# An antibody Fv against the helical face of a DUF4398 protein

The binder covers a largely helical surface of a DUF4398 domain-containing protein from unclassified Verrucomicrobiota. Acidic and basic side chains make up much of this surface, with polar and aliphatic residues between them.

Target sequence: MNSKDTIVRNTFLCAVAFALASCATLTKPESDVSFENLRAFEISFVDQYAVLGKRFDAAAFDAKVAEGNAKFQDAMTNEKFKARRPVLKDLADQFKAEAAHLRKKASTGKITKALAAERKRDINDNYEHAIAKKTE

Starting Fv: VH: EVQLLESGGGLVRPGGSLRLSCAASEFLLGFFAMVWVRQAPGKGLEWVSAISNGGRSTYYADSVKSRFTISRDNSKNTLYLQMNSLRAEDTAVYYCARGYTFGRYPPGLWGRGTLVTVSS VL: QSVLTQPPSVSAAPGQKVAVSCSGSSSNFGDSDFSWYQQLPGTAPKLLIYDDDDRPSGIPDRFSGSKSGTSATLGITGLQTGDEADYYCGTWDDSLKEAVFGGGTRLTVL

A model of the two together, with the target as the first chain:
Amino acid sequence: MNSKDTIVRNTFLCAVAFALASCATLTKPESDVSFENLRAFEISFVDQYAVLGKRFDAAAFDAKVAEGNAKFQDAMTNEKFKARRPVLKDLADQFKAEAAHLRKKASTGKITKALAAERKRDINDNYEHAIAKKTE
Amino acid sequence: EVQLLESGGGLVRPGGSLRLSCAASEFLLGFFAMVWVRQAPGKGLEWVSAISNGGRSTYYADSVKSRFTISRDNSKNTLYLQMNSLRAEDTAVYYCARGYTFGRYPPGLWGRGTLVTVSS
Amino acid sequence: QSVLTQPPSVSAAPGQKVAVSCSGSSSNFGDSDFSWYQQLPGTAPKLLIYDDDDRPSGIPDRFSGSKSGTSATLGITGLQTGDEADYYCGTWDDSLKEAVFGGGTRLTVL
């Protein structure tokens, strides 16, 4: 419900742990938590639409793509994540391109379980790289 | 500008080895699958090898399997091709290319190429 | 093993249109996505068409692609002298885990 309460709680725990000289292992940076949430969304998106079931629902698919685009936009406009905007833009552009490709295949073809697994590995590798990439 | 630049080509004798490098400028290599394609003088394009974003999956044409090794170092923004047991038929311009949307295919952004000549 | 066959050459006058064919030898290509590349003399290849009929940003709409079964076609309308180049088709065979290119077609604009 309230993302500010989550942020304040994590920040508070980090501040308390600072006196113990080991804050980084107790809480994650706020931008890393945001990246993990985006990763979970992209994984769920692949699971939902990569294995074409009995029918393709274009309206539902397009709504899910719009949800994903909004999540990336929210992250990119958040001043707390300003240093991470170039990485966020790269991830957002990849999501848009992948969604467009999947939409074309979902309406006319099949994506196998093996291909879906490969795509999820690529998503996880992208977010691992994004979290590790230092900016500024 | 966004570009790829190959290096490491040259003249080598049969049985020799070379390591090609491909440096990415103004984009992060780690978000893309990468590809090597070669073109022998006066001939067409031949796919050589591909590697996934994180390097977990690698793929090779039968003609180079076991002799060539594709690798990447995303922290250095660089792609590599280690070529061992080189033969005359490996003589070609070697291009690196960035996968366009879905992993290793199709190659979208191409480098300028680097010439490998295998001759006695 | 898998082969994409292209005619060695095609020609037409400026302003005209041409089609370049690409015939696949494997039934596996029926489920594959085709791509097309332009190689101007002395340059690296450039992606023209991907996913059978999509254009990357910056490619004009006078370039078009289509697929029927295991065969693909590149269409070029409003031919310009600058279109004189070699054109390659390509596809990925997921069952063999390999990509393949056609032999190339030389377009001459007379």

All structures and changes in binding described here are predictions, and none comes from an experiment. Binder residues are marked HC (heavy chain) or LC (light chain), and unmarked residues belong to the target. Numbering runs sequentially along each chain and follows no antibody scheme. Each variant is built on, and compared with, the best design so far, called the incumbent.

## The CDR-H1 and CDR-H2 contacts around Asn126

Variant 1 carries HC F31N. In CDR-H1, HC Phe31 lies against Asp90, Leu91, Asn126, His129 and Ala130, and its backbone hydrogen-bonds to Gln94. Computed binding goes down sharply. The variant cannot be placed on the target with confidence, so its contacts are unknown, but a small polar amide is probably a poor substitute for the ring's nonpolar surface.

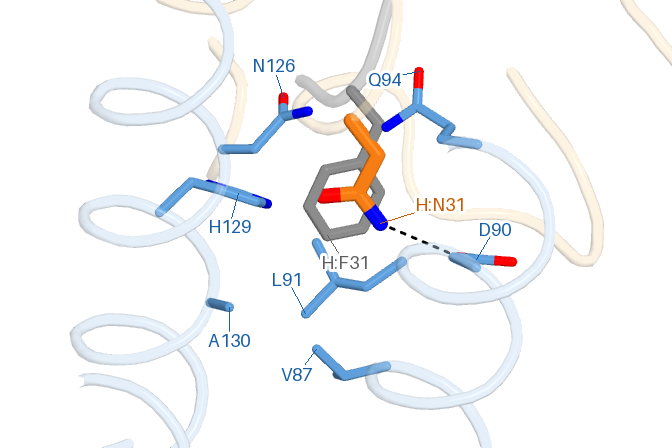
HC F31N is shown with the old side chain in gray, the new one in orange, and target residues including Leu91, Asn126 and His129 in blue. In every panel, a dashed line is a polar contact in that particular model; some don't hold up in repeat predictions, and the text doesn't count them.

Variant 2 is HC L28F/N53S. HC Leu28 touches Lys133, while HC Asn53 in CDR-H2 rests on Asp122 and hydrogen-bonds to Asn126. The modelled interaction gets weaker. HC Phe28 adds a contact with His129, but HC Ser53 only grazes the target and loses the hydrogen bond. Serine may be too short for this site, although the two mutations are not tested separately.

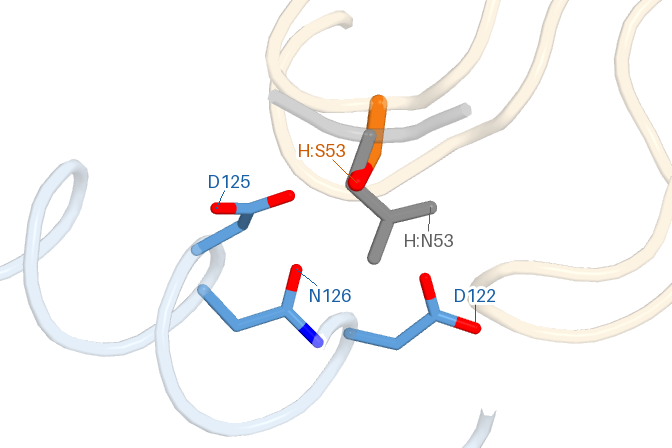
HC N53S is shown beside Asp122, Asp125 and Asn126.

## CDR-H3 and its neighbours at the centre of the site

Variant 3 combines HC F102D/LC D51N. HC Phe102 contacts Glu98, His101 and Arg119, and LC Asp51 in CDR-L2 hydrogen-bonds to His101 and makes a backbone hydrogen bond with Lys104. The pair is far inferior by the score. No reliable bound arrangement emerges. Replacing a ring with a carboxylate near Glu98 could both remove packing and introduce repulsion, though the lost LC charge may also matter.

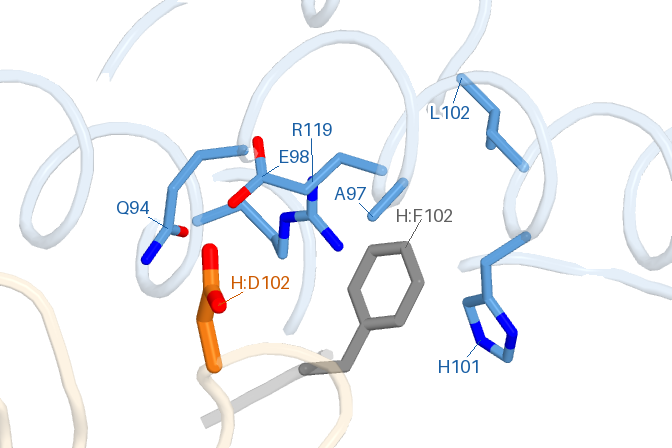
HC F102D is shown near Glu98, His101 and Arg119, with the variant laid onto the earlier design's pose.

Variant 4, HC F32G/F102L, replaces the same CDR-H3 ring along with HC Phe32, which only brushes Gln94. Computed binding goes down. HC Leu102 meets Gln94 and Asn126, while HC Gly32 scarcely reaches Asn126. Elsewhere, HC Arg98 gains a salt bridge to Asp90, but HC Arg56 loses one to Glu128 and sits near the like-charged Arg121. Glycine may loosen CDR-H1, though this pair alone cannot show which mutation is responsible.

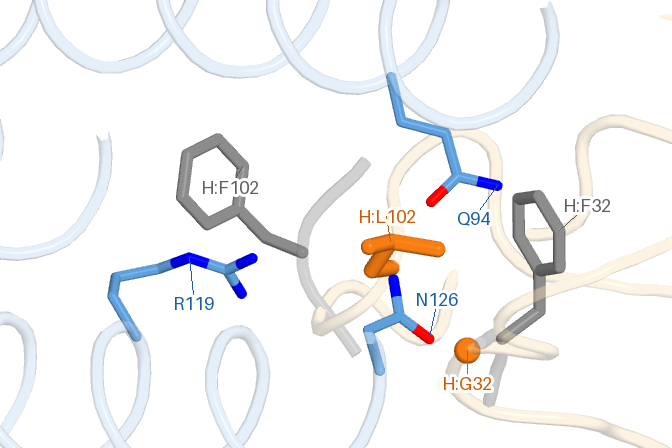
HC F32G/F102L is shown with Gln94, Arg119 and Asn126, with the old binder laid onto the new pose.

Variant 5, HC F32L/F102L, puts leucine in place of both rings, the one near Gln94 and the one against Glu98, His101 and Arg119. It is inferior to the incumbent by the score. The binder shifts, and neither leucine holds a steady contact with the target, suggesting that at least one of the rings helps to position the loops.

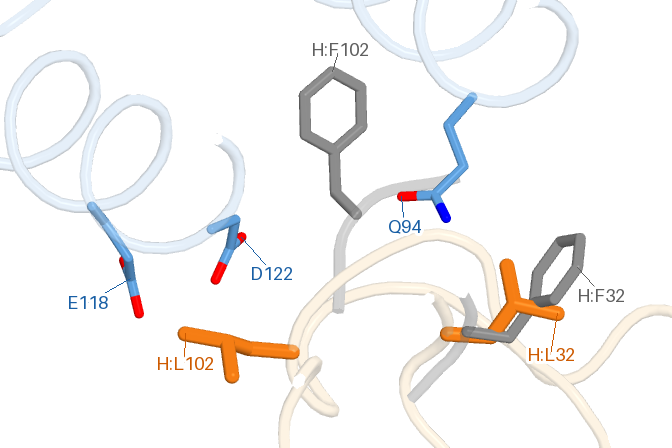
HC F32L/F102L is shown with Gln94, Glu118 and Asp122, with the old binder laid onto the new pose.

Variant 6 makes HC F102L alone, again removing the ring beside Glu98, His101 and Arg119. The modelled interaction gets stronger, and this variant becomes the incumbent. HC Leu102 fits against Gln94, Glu98, Arg119 and Asp122 and forms a backbone hydrogen bond with Glu98. Its branched side chain plausibly suits the aliphatic stems of these polar residues. The losses in variants 4 and 5 therefore point to the replacement of HC Phe32, which may support the loops despite its slight contact with the target.

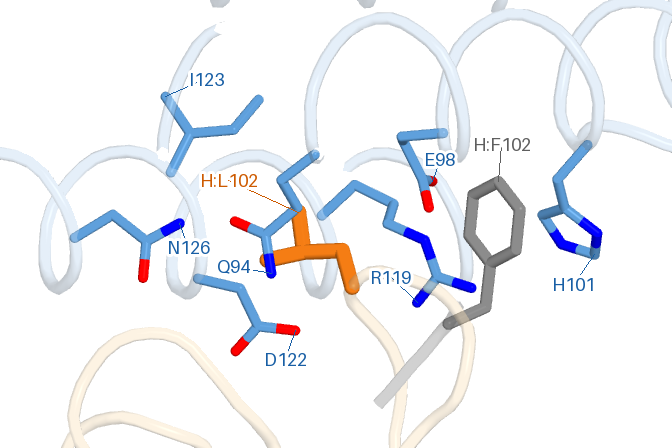
HC F102L is shown among Gln94, Glu98, His101, Arg119 and Asp122.

Variant 7 introduces HC R104H. HC Arg104 forms a salt bridge with Glu118 but also lies close to the positive Arg119. Computed binding falls steeply. HC His104 touches and hydrogen-bonds to His101, with no bridge to Glu118. The shorter, mostly neutral histidine apparently cannot replace arginine's reach toward an acidic partner.

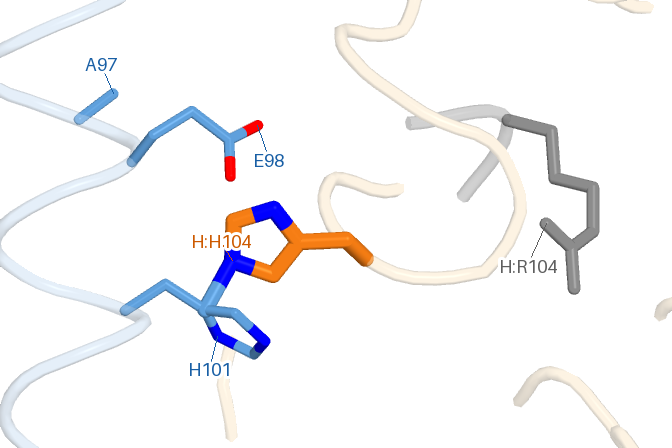
HC R104H is shown near Ala97, Glu98 and His101, with the old binder laid onto the new pose.

In variant 8, HC T101R replaces a threonine that lightly touches Gln94, Ala97, Glu98, His101 and Arg119. The modelled interaction becomes much weaker. HC Arg101 gains a salt bridge to Glu98, and CDR-L1 adds backbone hydrogen bonds, but HC Leu102 loses its packing against Asp122, as does HC Arg56 against Asp125. Accommodating the long side chain probably disturbs more than the new bridge repays.

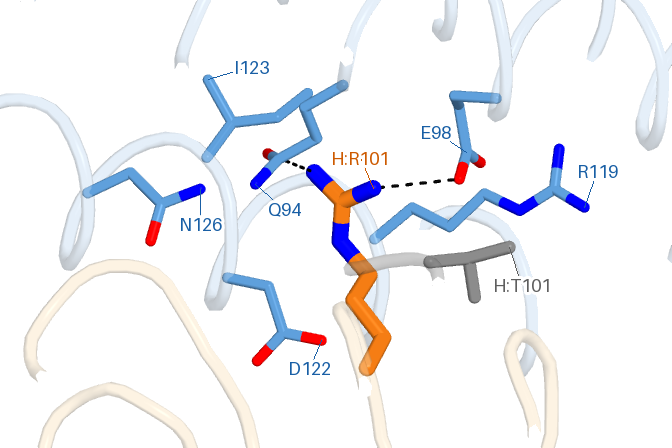
HC T101R is shown near Gln94, Glu98, Arg119 and Asp122, with the old binder laid onto the new pose.

## The HC loops along the stretch from Glu118 to Lys133

Variant 9 is HC R56H/Y59V, in CDR-H2. HC Arg56 lies against Asp125 and forms a salt bridge with it, whereas HC Tyr59 hardly reaches Glu118. By the score, the variant is far inferior. HC His56 hydrogen-bonds to Arg121 and Asp125, and HC Val59 has no lasting contact. The missing salt bridge is a likely cause, but a structural role for the tyrosine cannot be excluded.

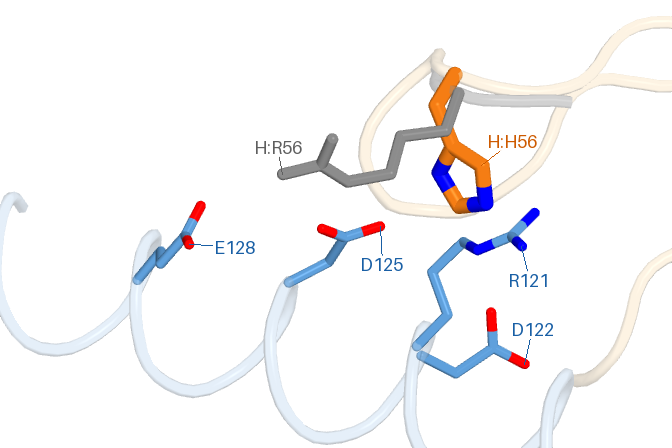
HC R56H is shown beside Arg121, Asp122, Asp125 and Glu128.

Variant 10 carries HC F31L/N53D. In the incumbent, HC Phe31 touches Val87 as well as its original partners, and HC Asn53 hydrogen-bonds to Asn126 and the backbone of Asp122. Computed binding drops by a large margin. HC Leu31 retains Leu91, Asn126 and His129. HC Asp53 gains a salt bridge to Arg119, but it loses the backbone hydrogen bond and brings a negative charge next to Asp122. Either the reduced packing or the acidic side chain could account for the result.

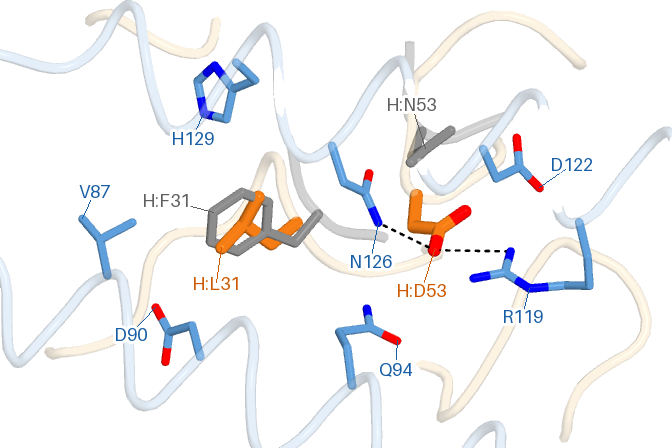
HC F31L/N53D is shown with Gln94, Arg119, Asp122, Asn126 and His129.

Variant 11 makes HC F31N in the HC Leu102 background, where the ring spans Val87, Asp90, Leu91, Asn126, His129 and Ala130. The modelled interaction gets far weaker. HC Asn31 contacts only Asn126, the binder shifts, and both HC Asn53 and HC Leu102 lose interactions with Asp122. As in variant 1, the site seems to need a nonpolar side chain.

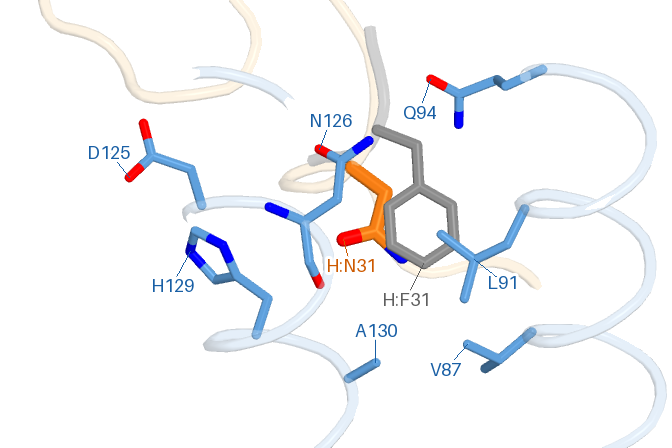
HC F31N is shown among Val87, Leu91, Gln94, Asn126, His129 and Ala130.

Variant 12 replaces that same ring through HC F31L alone. Computed binding goes up, and the mutation joins HC F102L in the incumbent. HC Leu31 sits against Leu91 and Asn126, keeps the backbone hydrogen bond to Gln94 and adds one to Asn126. HC Phe32 now meets Asp90 and Gln94, and LC Asp31 reaches Lys110. Leucine may preserve the hydrophobic contact while letting the loop settle closer. The comparison also identifies HC N53D as the damaging mutation in variant 10.

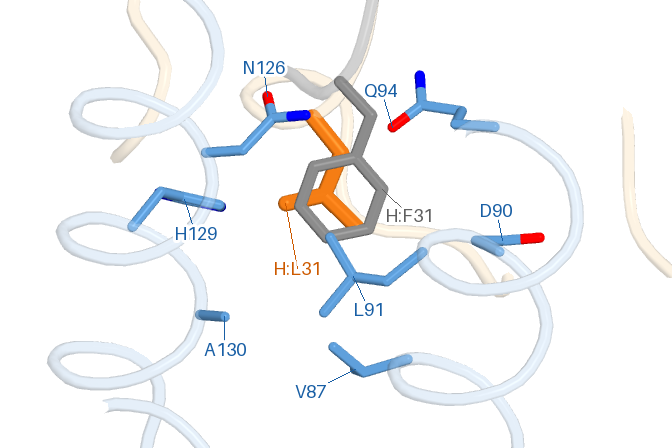
HC F31L is shown among Asp90, Leu91, Gln94, Asn126 and His129.

In variant 13, HC G30Y adds a side chain where glycine only skims Asn126 and His129. The result is far inferior by the score. HC Tyr30 contacts His129, Ala130 and Lys133 and hydrogen-bonds to the Ala130 backbone. However, the binder moves, and although CDR-H3 gains contacts, HC Leu31 loses its backbone bond to Asn126 and HC Leu28 leaves His129. Glycine's small size or backbone freedom probably allows the close seating of CDR-H1.

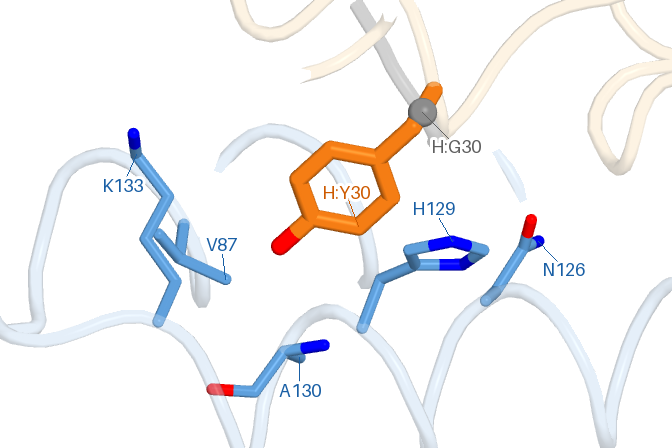
HC G30Y is shown beside Asn126, His129, Ala130 and Lys133.

Variant 14, HC L28Y, changes a leucine that rests against His129 and Lys133. The modelled interaction weakens. HC Tyr28 keeps Lys133 and trades His129 for Val87, while LC Asp31 loses its contact with Lys110. These changes do not clearly explain the loss, although variant 2 also fares worse with an aromatic residue here.

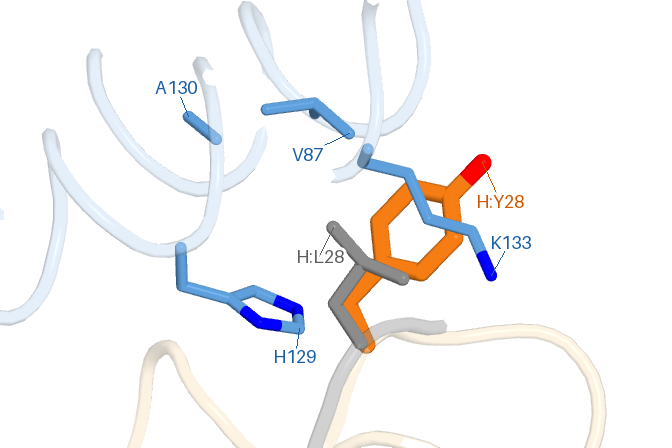
HC L28Y is shown with Val87, His129, Ala130 and Lys133.

Variant 15 is HC S52N/L102Y. HC Ser52 makes only marginal contact with Asp122, and HC Leu102 now lies against Glu98, Asp122 and Ile123. The variant is superior by the score, and both mutations are kept. HC Asn52 hydrogen-bonds to Asp122, while HC Tyr102 retains the leucine's partners and adds Arg119 and Asn126. HC Thr101 gains a hydrogen bond to Glu98, HC Arg104 moves its salt bridge from Glu118 to Glu98, and LC Asp51 loses its hydrogen bond to His101. The amide's longer reach and the ring's broader packing may both help, but neither can be credited alone.

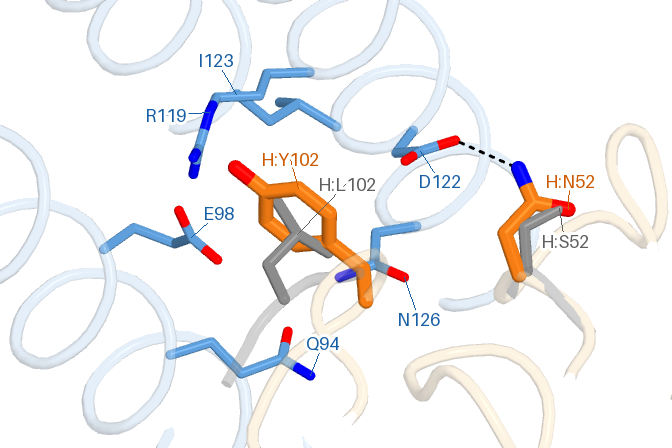
HC S52N/L102Y is shown among Glu98, Arg119, Asp122, Ile123 and Asn126.

## The whole interface

Variant 15 is the best design overall. It carries HC F31L/S52N/F102Y relative to the start, its computed binding is far stronger, and its interface is predicted with confidence.

Final Fv: VH: EVQLLESGGGLVRPGGSLRLSCAASEFLLGLFAMVWVRQAPGKGLEWVSAINNGGRSTYYADSVKSRFTISRDNSKNTLYLQMNSLRAEDTAVYYCARGYTYGRYPPGLWGRGTLVTVSS VL: QSVLTQPPSVSAAPGQKVAVSCSGSSSNFGDSDFSWYQQLPGTAPKLLIYDDDDRPSGIPDRFSGSKSGTSATLGITGLQTGDEADYYCGTWDDSLKEAVFGGGTRLTVL

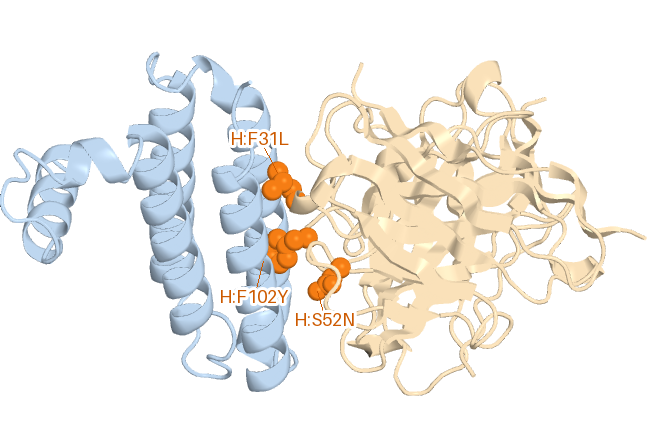
The final complex is shown with the target in pale blue, the binder in pale orange, and the side chains that differ from the start as orange spheres.

The predictions favor two largely nonpolar anchors surrounded by polar contacts. At HC position 31, facing Leu91 and Asn126, leucine is preferred to phenylalanine, and asparagine does poorly. At HC position 102, between Glu98 and Ile123, leucine improves on phenylalanine, and tyrosine does better still when paired with HC Asn52. Near Asp122 and Asn126, the favored design uses neutral amides at HC positions 52 and 53, which can donate hydrogen bonds without adding negative charge.

The predictions also favor keeping long, positive side chains opposite the acidic residues, with HC Arg56 at Asp125 and HC Arg104 at Glu118 or Glu98. LC Asp31, LC Asp33, LC Asp53 and LC Asp54 complement the basic patch of Lys104, Lys105 and Lys110, although their individual contributions are untested.

Residues that make little contact at first can still matter, and the models prefer to retain HC Gly30, HC Phe32 and HC Thr101. They disfavor an acid at HC position 53, an aromatic at HC position 28, and the bulky replacements tried at HC positions 30 and 101. On this surface, an added salt bridge or a larger side chain is not expected to help when it displaces the contacts around it.